# Mutating a minibinder against a RelE/ParE family toxin

The starting design was an 81-residue minibinder that laid two helices and their connecting loop against a type II toxin-antitoxin system RelE/ParE family toxin from a Flavobacteriales bacterium. All structures and binding outcomes described here were computed, not measured.

Target: MNVIWSAWALAQLEQLHDWHCAEASQEVADRIVVEIFAVTRQLEELPYSGQFEPWLEHQGLGHRRVVVGNYKVVYRVLEEEVRIVDVFDSRQDPDKMTV

Starting design: NKAERLKKLIITLIEDNEDNRGAVFEFVLRKFARLIKEAIKKGDEEEVKKLINLMDAFLDFVKNSGDDKDKKKFLKFLEKR

This is the structural model for those sequences.
Amino acid sequence: MNVIWSAWALAQLEQLHDWHCAEASQEVADRIVVEIFAVTRQLEELPYSGQFEPWLEHQGLGHRRVVVGNYKVVYRVLEEEVRIVDVFDSRQDPDKMTV
Amino acid sequence: NKAERLKKLIITLIEDNEDNRGAVFEFVLRKFARLIKEAIKKGDEEEVKKLINLMDAFLDFVKNSGDDKDKKKFLKFLEKR
Repeated sequence: MNVIWSAWALAQLEQLHDWHCAEASQEVADRIVVEIFAVTRQLEELPYSGQFEPWLEHQGLGHRRVVVGNYKVVYRVLEEEVRIVDVFDSRQDPDKMTV
Repeated sequence: NKAERLKKLIITLIEDNEDNRGAVFEFVLRKFARLIKEAIKKGDEEEVKKLINLMDAFLDFVKNSGDDKDKKKFLKFLEKR
């Protein structure tokens, strides 16, 4: 099953990479991005492996998540694809998740 | 050197994501666009040249992607730069 990233989720990935480059190191930033891509790649084979995201349950759209460090990778399983809709810092207010 | 840092990231992502490279390609292009804009604003002509050369090589790789031979050519080009 193909994994498709929304433009918003890719922008969040770029932003977190920039933040870690500034606050820690490029090596740390690169490792986080590599791990997020590795985890989302695994969803090709195991699309239902992430837990349902409780903060989005009220929308009824089947949002799931996988956790990488402090980040939630929020996605939906659609008929022919896994769609990555957000990469969210779990330390922030969950109401700020954009889907 | 920002071009050198981006080159290392590109190598890692391409090697790790052989079969699903669409999102990796878009992420890398977003990074190129930002870094080139920043280098132009700073007037860093040498960095602009390095980033443009690297972006051109990456775009050629994306255009011809799906063949291990082309992947090896691109990775070898990055090692020289």

On the binder's first helix, R5 hydrogen-bonded to target Q26, L9 lay against target H17 and D30, and T12 and L13 covered target V34, with L13 also reaching F37. On its second helix, A23 met target W5, V24 met F37, and F27 nestled among target L13, E14, H17, V33 and F37. Binder E26 and R30 leaned on target L10, while K31 and R34 supplied salt bridges to the target's acidic E14 and D18 pair.

## D16->E

D16->E left predicted affinity essentially unchanged. At this first-helix position, aspartate had only grazed target V34 and R41. The longer glutamate formed a salt bridge with target R31 and rested on V34, but binder T12 and L13 lost V34, perhaps cancelling the gain. The starting design remained the current lead.

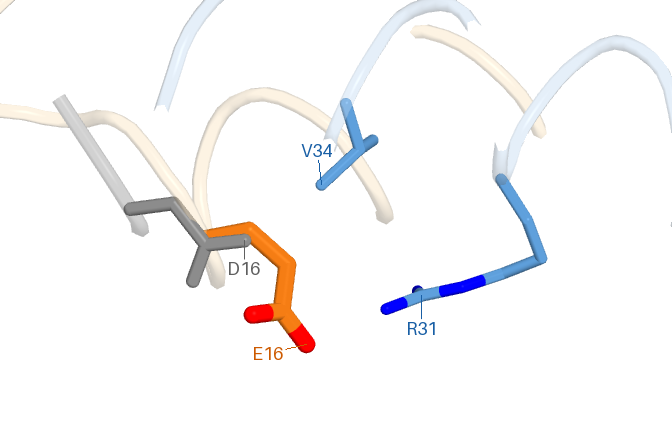
D16->E beside target R31 and V34, with the old side chain gray, the new one orange and target residues blue, as in all close-ups. Only one of the repeated predictions is pictured each time, with dashes for its possible hydrogen bonds; the discussion ignores those that don't recur across predictions.

## L9->Y + L13->I + R30->K

Predicted affinity fell sharply with L9->Y + L13->I + R30->K. The candidate could not be placed reliably on the target, leaving no new contacts to read. It altered both first-helix leucines at the interface and the arginine over target L10, so no single mutation could be blamed.

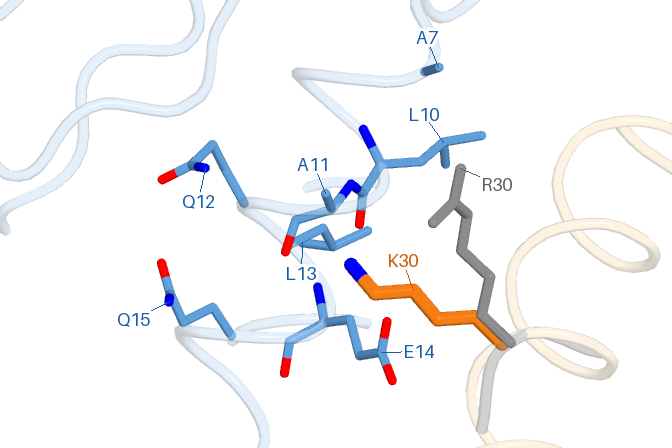
R30->K overlaid on the earlier pose, near target L10, A11 and E14.

## L9->R

L9->R alone was computed to be strongly unfavorable. Arginine might seem a natural partner for target D30, yet no dependable binding mode emerged. The leucine's compact, nonpolar fit against target H17 and D30 probably mattered more than a possible charge pair.

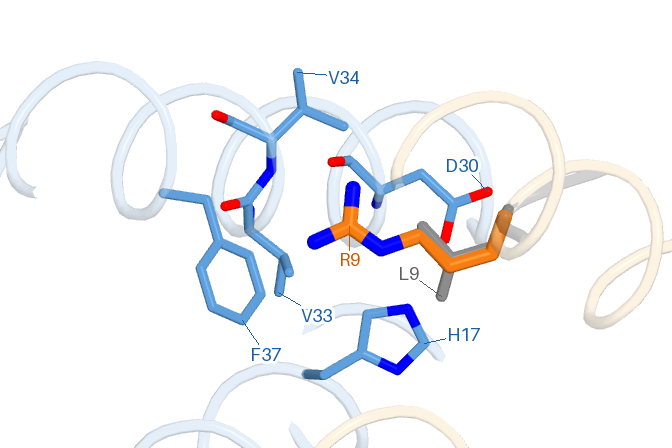
L9->R overlaid on the earlier pose, among target H17, D30, V33 and V34.

## N17->S

With N17->S, predicted affinity held about level. This loop asparagine had only brushed target F37 and R41, and serine made no lasting contact, so there was apparently little to lose. Target V34 traded binder T12 for D16, and the mutation was not kept.

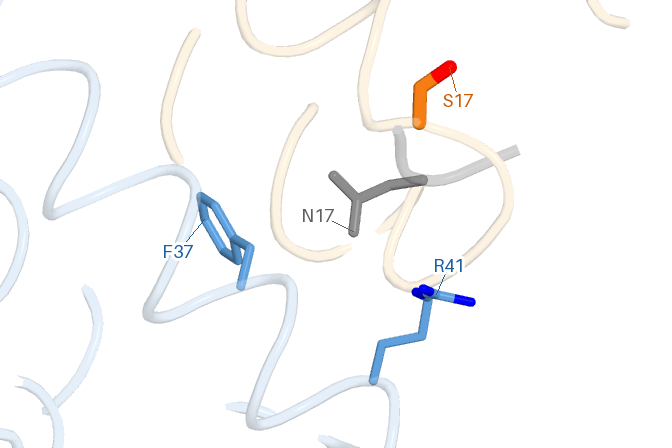
N17->S near target F37 and R41.

## L9->H

L9->H caused a large decrease in predicted affinity, again without a trustworthy pose. Histidine is far shorter than arginine, but its flat, polar ring served no better, suggesting that the spot beside target H17 and D30 suited leucine's shape and greasiness.

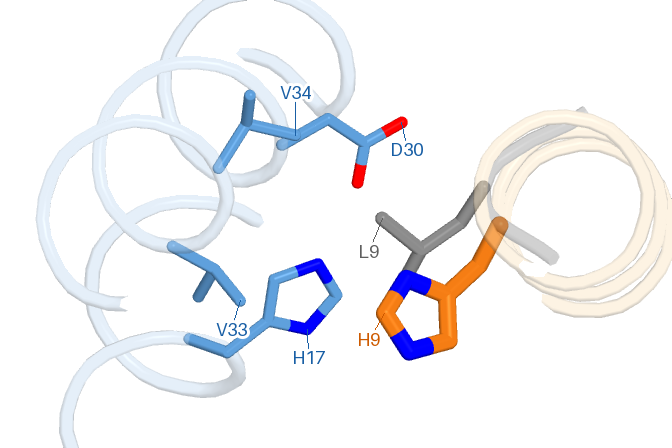
L9->H overlaid on the earlier pose, among target H17, D30, V33 and V34.

## F27->L + R30->V + K31->N

The second-helix combination F27->L + R30->V + K31->N was computed to be highly unfavorable, and its placement was uncertain. It removed the central aromatic ring, shortened the side chain over target L10, and gave up the lysine that bound target H17 and D18. Losing the ring was a plausible cause, but was not isolated.

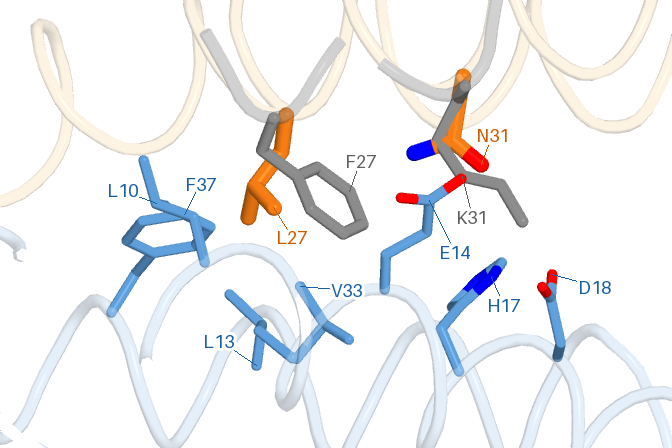
F27->L and K31->N overlaid on the earlier pose, facing target L13, E14, H17, D18, V33 and F37.

## R5->Y + V24->F + R30->K

Predicted affinity decreased with R5->Y + V24->F + R30->K. Tyrosine kept the backbone hydrogen bond to target Q26 and exchanged the side-chain one for a bond to H17, while lysine still lay on target L10. Phenylalanine, despite its size, made less contact with target F37 than valine had. Binder L9 also left target D30, and D16 replaced T12 at target V34. The extra bulk may have shifted the helices, though the mutations' shares could not be separated.

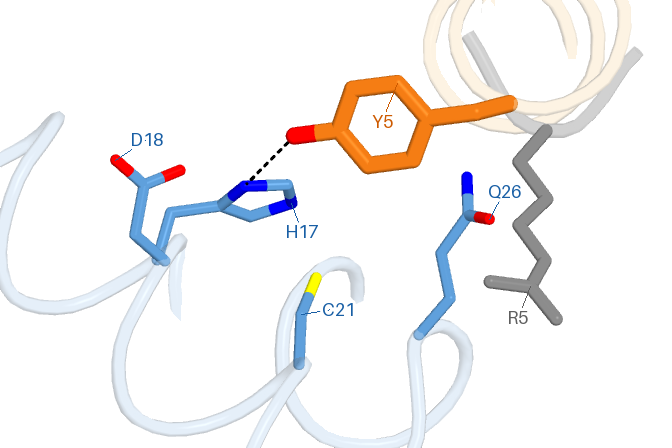
R5->Y near target H17, D18, C21 and Q26.

## N20->Q

N20->Q increased predicted affinity. The loop asparagine had hardly reached target V3 and E44. Glutamine, a methylene longer, settled against target V3 and T40 and hydrogen-bonded to W5, T40 and the backbone of F37. The added reach seemingly brought the amide to partners it had been missing. Binder L13, N17 and R30 gained target V33, F37 and A11, respectively, although F27 lost F37. This candidate became the current lead.

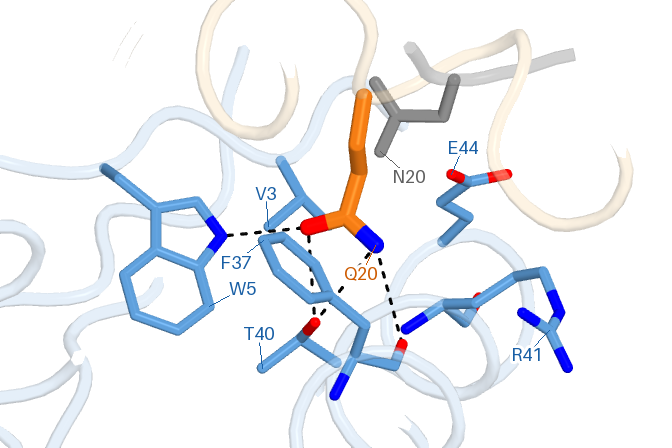
N20->Q among target V3, W5, F37, T40, R41 and E44.

## L13->F

L13->F was computed to be unfavorable. The ring touched the same target residues as leucine, V33, V34 and F37, but its neighbors paid: binder T12 lost target V34, and N17 lost both target F37 and its hydrogen bond to R41. Although binder F27 regained target F37, the larger side chain probably crowded an already filled patch.

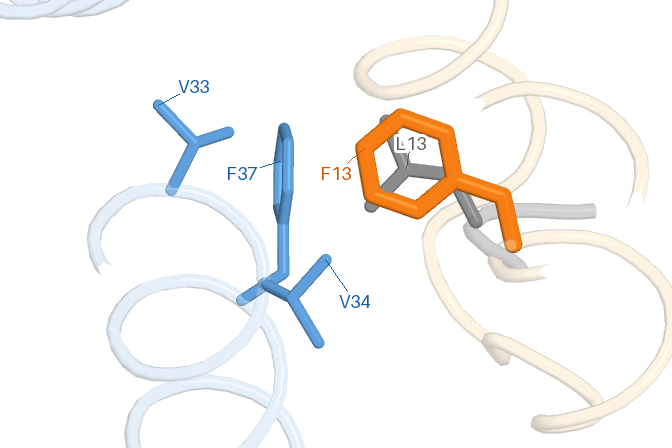
L13->F against target V33, V34 and F37.

## L9->F + L13->I + A23->S

A steep drop in predicted affinity followed L9->F + L13->I + A23->S, with no credible docking. Both leucines changed shape, and a hydroxyl replaced the alanine that had sat against target W5 and F37. The result fitted the earlier sensitivity of binder position 9, but any of these mutations could have contributed.

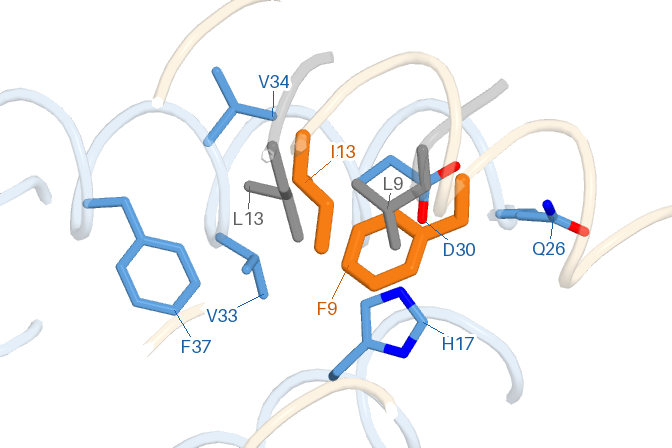
L9->F and L13->I near target H17, Q26, D30, V33, V34 and F37.

## D19->F

D19->F lowered predicted affinity. The loop aspartate had sat close to target E44, so removing its negative charge might have been expected to help. Phenylalanine found only that same glutamate, however, a poor partner for a nonpolar ring. Binder N17 lost its bond to target R41 and L13 lost V33, while F27 gained F37 and R30 paired with E14. These mixed shifts did not clearly explain the decrease.

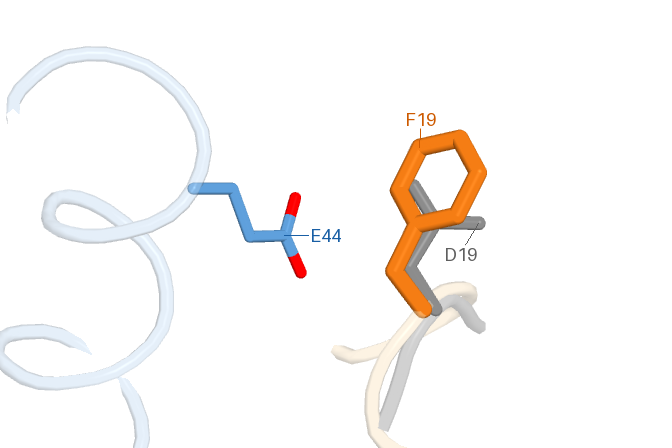
D19->F beside target E44.

## N17->L + E26->D + F27->E

N17->L + E26->D + F27->E was computed to be severely unfavorable and yielded no reliable complex. Putting a carboxylate where the ring had met target L13 and V33, close to acidic E14, was the likeliest problem. The loop change and the shorter side chain over target L10 could not be judged separately.

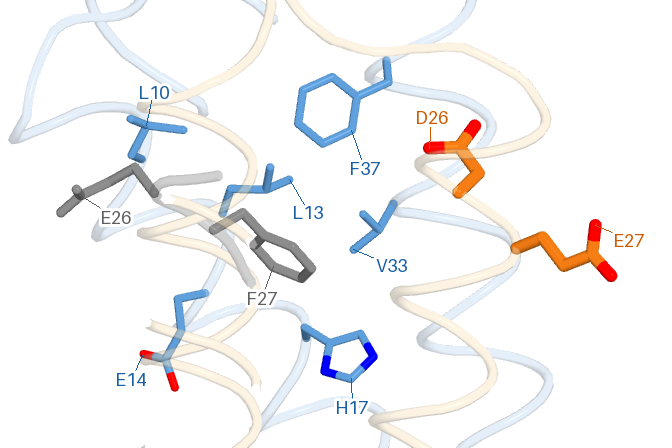
F27->E and E26->D overlaid on the earlier pose, facing target L10, L13, E14, H17, V33 and F37.

## L6->T + Q20->N + V24->M

Predicted affinity decreased greatly with L6->T + Q20->N + V24->M. Asparagine kept the bond to the target's F37 backbone but lost W5, T40 and V3, lying against F37 and R41 instead. Methionine still touched target F37, and threonine gave up leucine's faint contact with Q26. Binder T12, L13 and D16 lost contacts too. Undoing the glutamine probably cost something, though the other mutations may have deepened the loss.

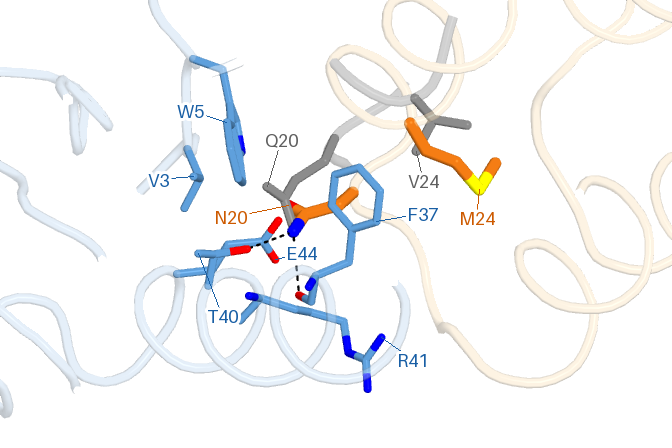
Q20->N and V24->M near target V3, W5, F37, T40, R41 and E44.

## N17->F

N17->F produced a large increase in predicted affinity. In the current lead, asparagine had touched target F37 and hydrogen-bonded to R41. Phenylalanine gave up that bond but spread across target V34, F37, A38 and R41. Covering this largely nonpolar surface, which neither asparagine nor serine could span, likely outweighed binder L13 losing target V33 and V34 and Q20 loosening against T40. The candidate took over as the current lead.

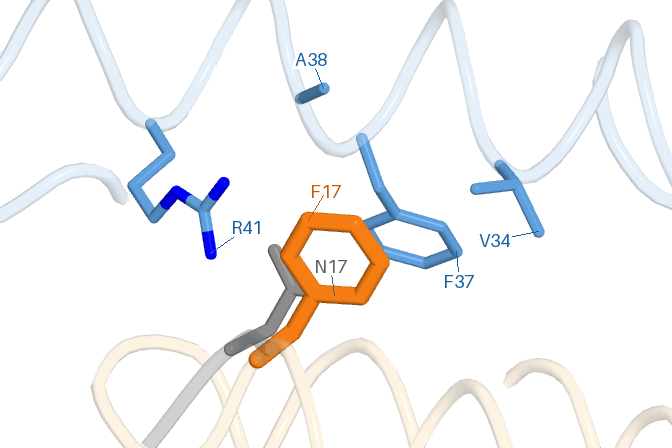
N17->F against target V34, F37, A38 and R41.

## R5->Q

R5->Q was computed to be roughly neutral. Glutamine still rested on target Q26, though the hydrogen bond from the binder's backbone was gone. Neither that bond nor the positive charge appeared essential, and the current lead kept its arginine.

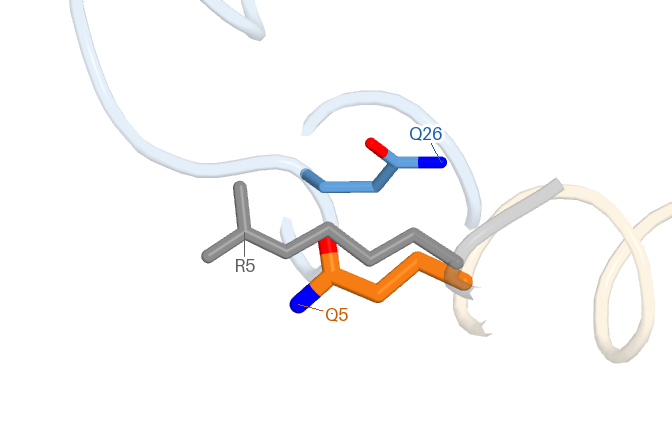
R5->Q beside target Q26.

## L6->M

Predicted affinity went down with L6->M. Leucine had merely skimmed target Q26, and methionine had no persistent partner. Farther off, binder K31 switched its salt bridge from target E14 to D18, and A23 lost target L10. The local contacts did not account for the result, which may have reflected packing within the binder.

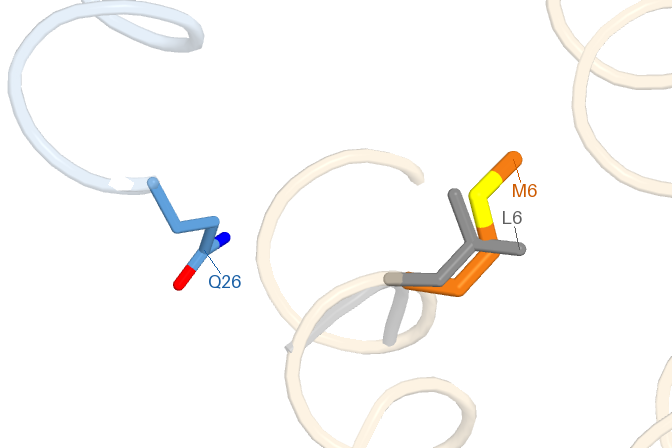
L6->M near target Q26.

## V24->I + K31->V + L35->F

V24->I + K31->V + L35->F was computed to be favorable. Isoleucine kept the contact with target F37. Valine stayed against target H17 but surrendered lysine's hydrogen bond there and its salt bridge to E14. Where leucine had made no stable contact, phenylalanine reached target H17, C21 and Q26. Binder R34 now hydrogen-bonded to target H17 and K2's backbone to Q26, while L9 left H17. Extending nonpolar coverage along the second helix plausibly helped, but no mutation could be credited alone. All were carried forward.

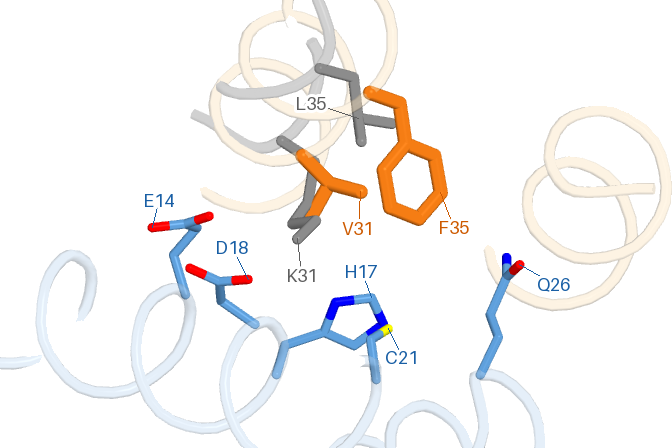
K31->V and L35->F near target E14, H17, D18, C21 and Q26.

## The resulting design

That candidate was the best overall, carrying N17->F + N20->Q + V24->I + K31->V + L35->F. Its predicted affinity was far above that of the starting design, and its interface was modelled with confidence.

Final design: NKAERLKKLIITLIEDFEDQRGAIFEFVLRVFARFIKEAIKKGDEEEVKKLINLMDAFLDFVKNSGDDKDKKKFLKFLEKR

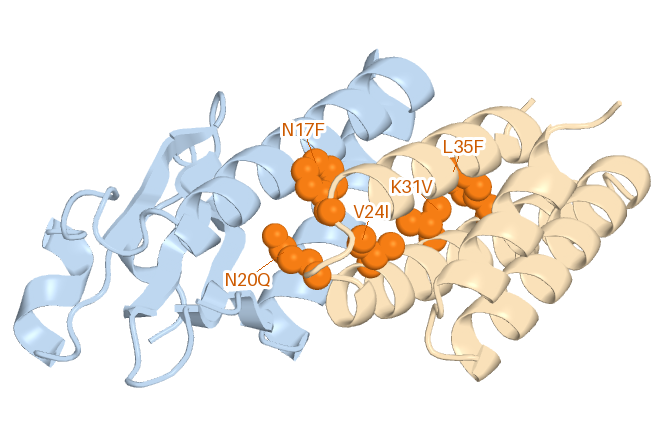
The final complex, with the target pale blue, the binder pale orange and side chains that differ from the start as orange spheres.

## What this target wants from a binder

The predictions favored a loop that engaged the target directly: an aromatic ring at binder position 17 across target V34, F37, A38 and R41, and a glutamine at 20, long enough to hydrogen-bond to target W5 and T40. On the helices, they favored leucines at binder 9 and 13 and phenylalanine at 27, against target L13, E14, H17 and V33, although 27 was only ever changed alongside other positions. Binder I24, V31 and F35 were favored as a set, with F35 covering target H17, C21 and Q26. Binder R34, never varied, retained salt bridges to target E14 and D18.

The predictions argued against polar or charged replacements at binder 9, methionine at 6, and phenylalanine at 13 or 19. A new salt bridge from binder 16 brought no computed gain, and removing the charge clash at 19 with a ring did not pay. Added bulk was most clearly favored where it covered available nonpolar target surface.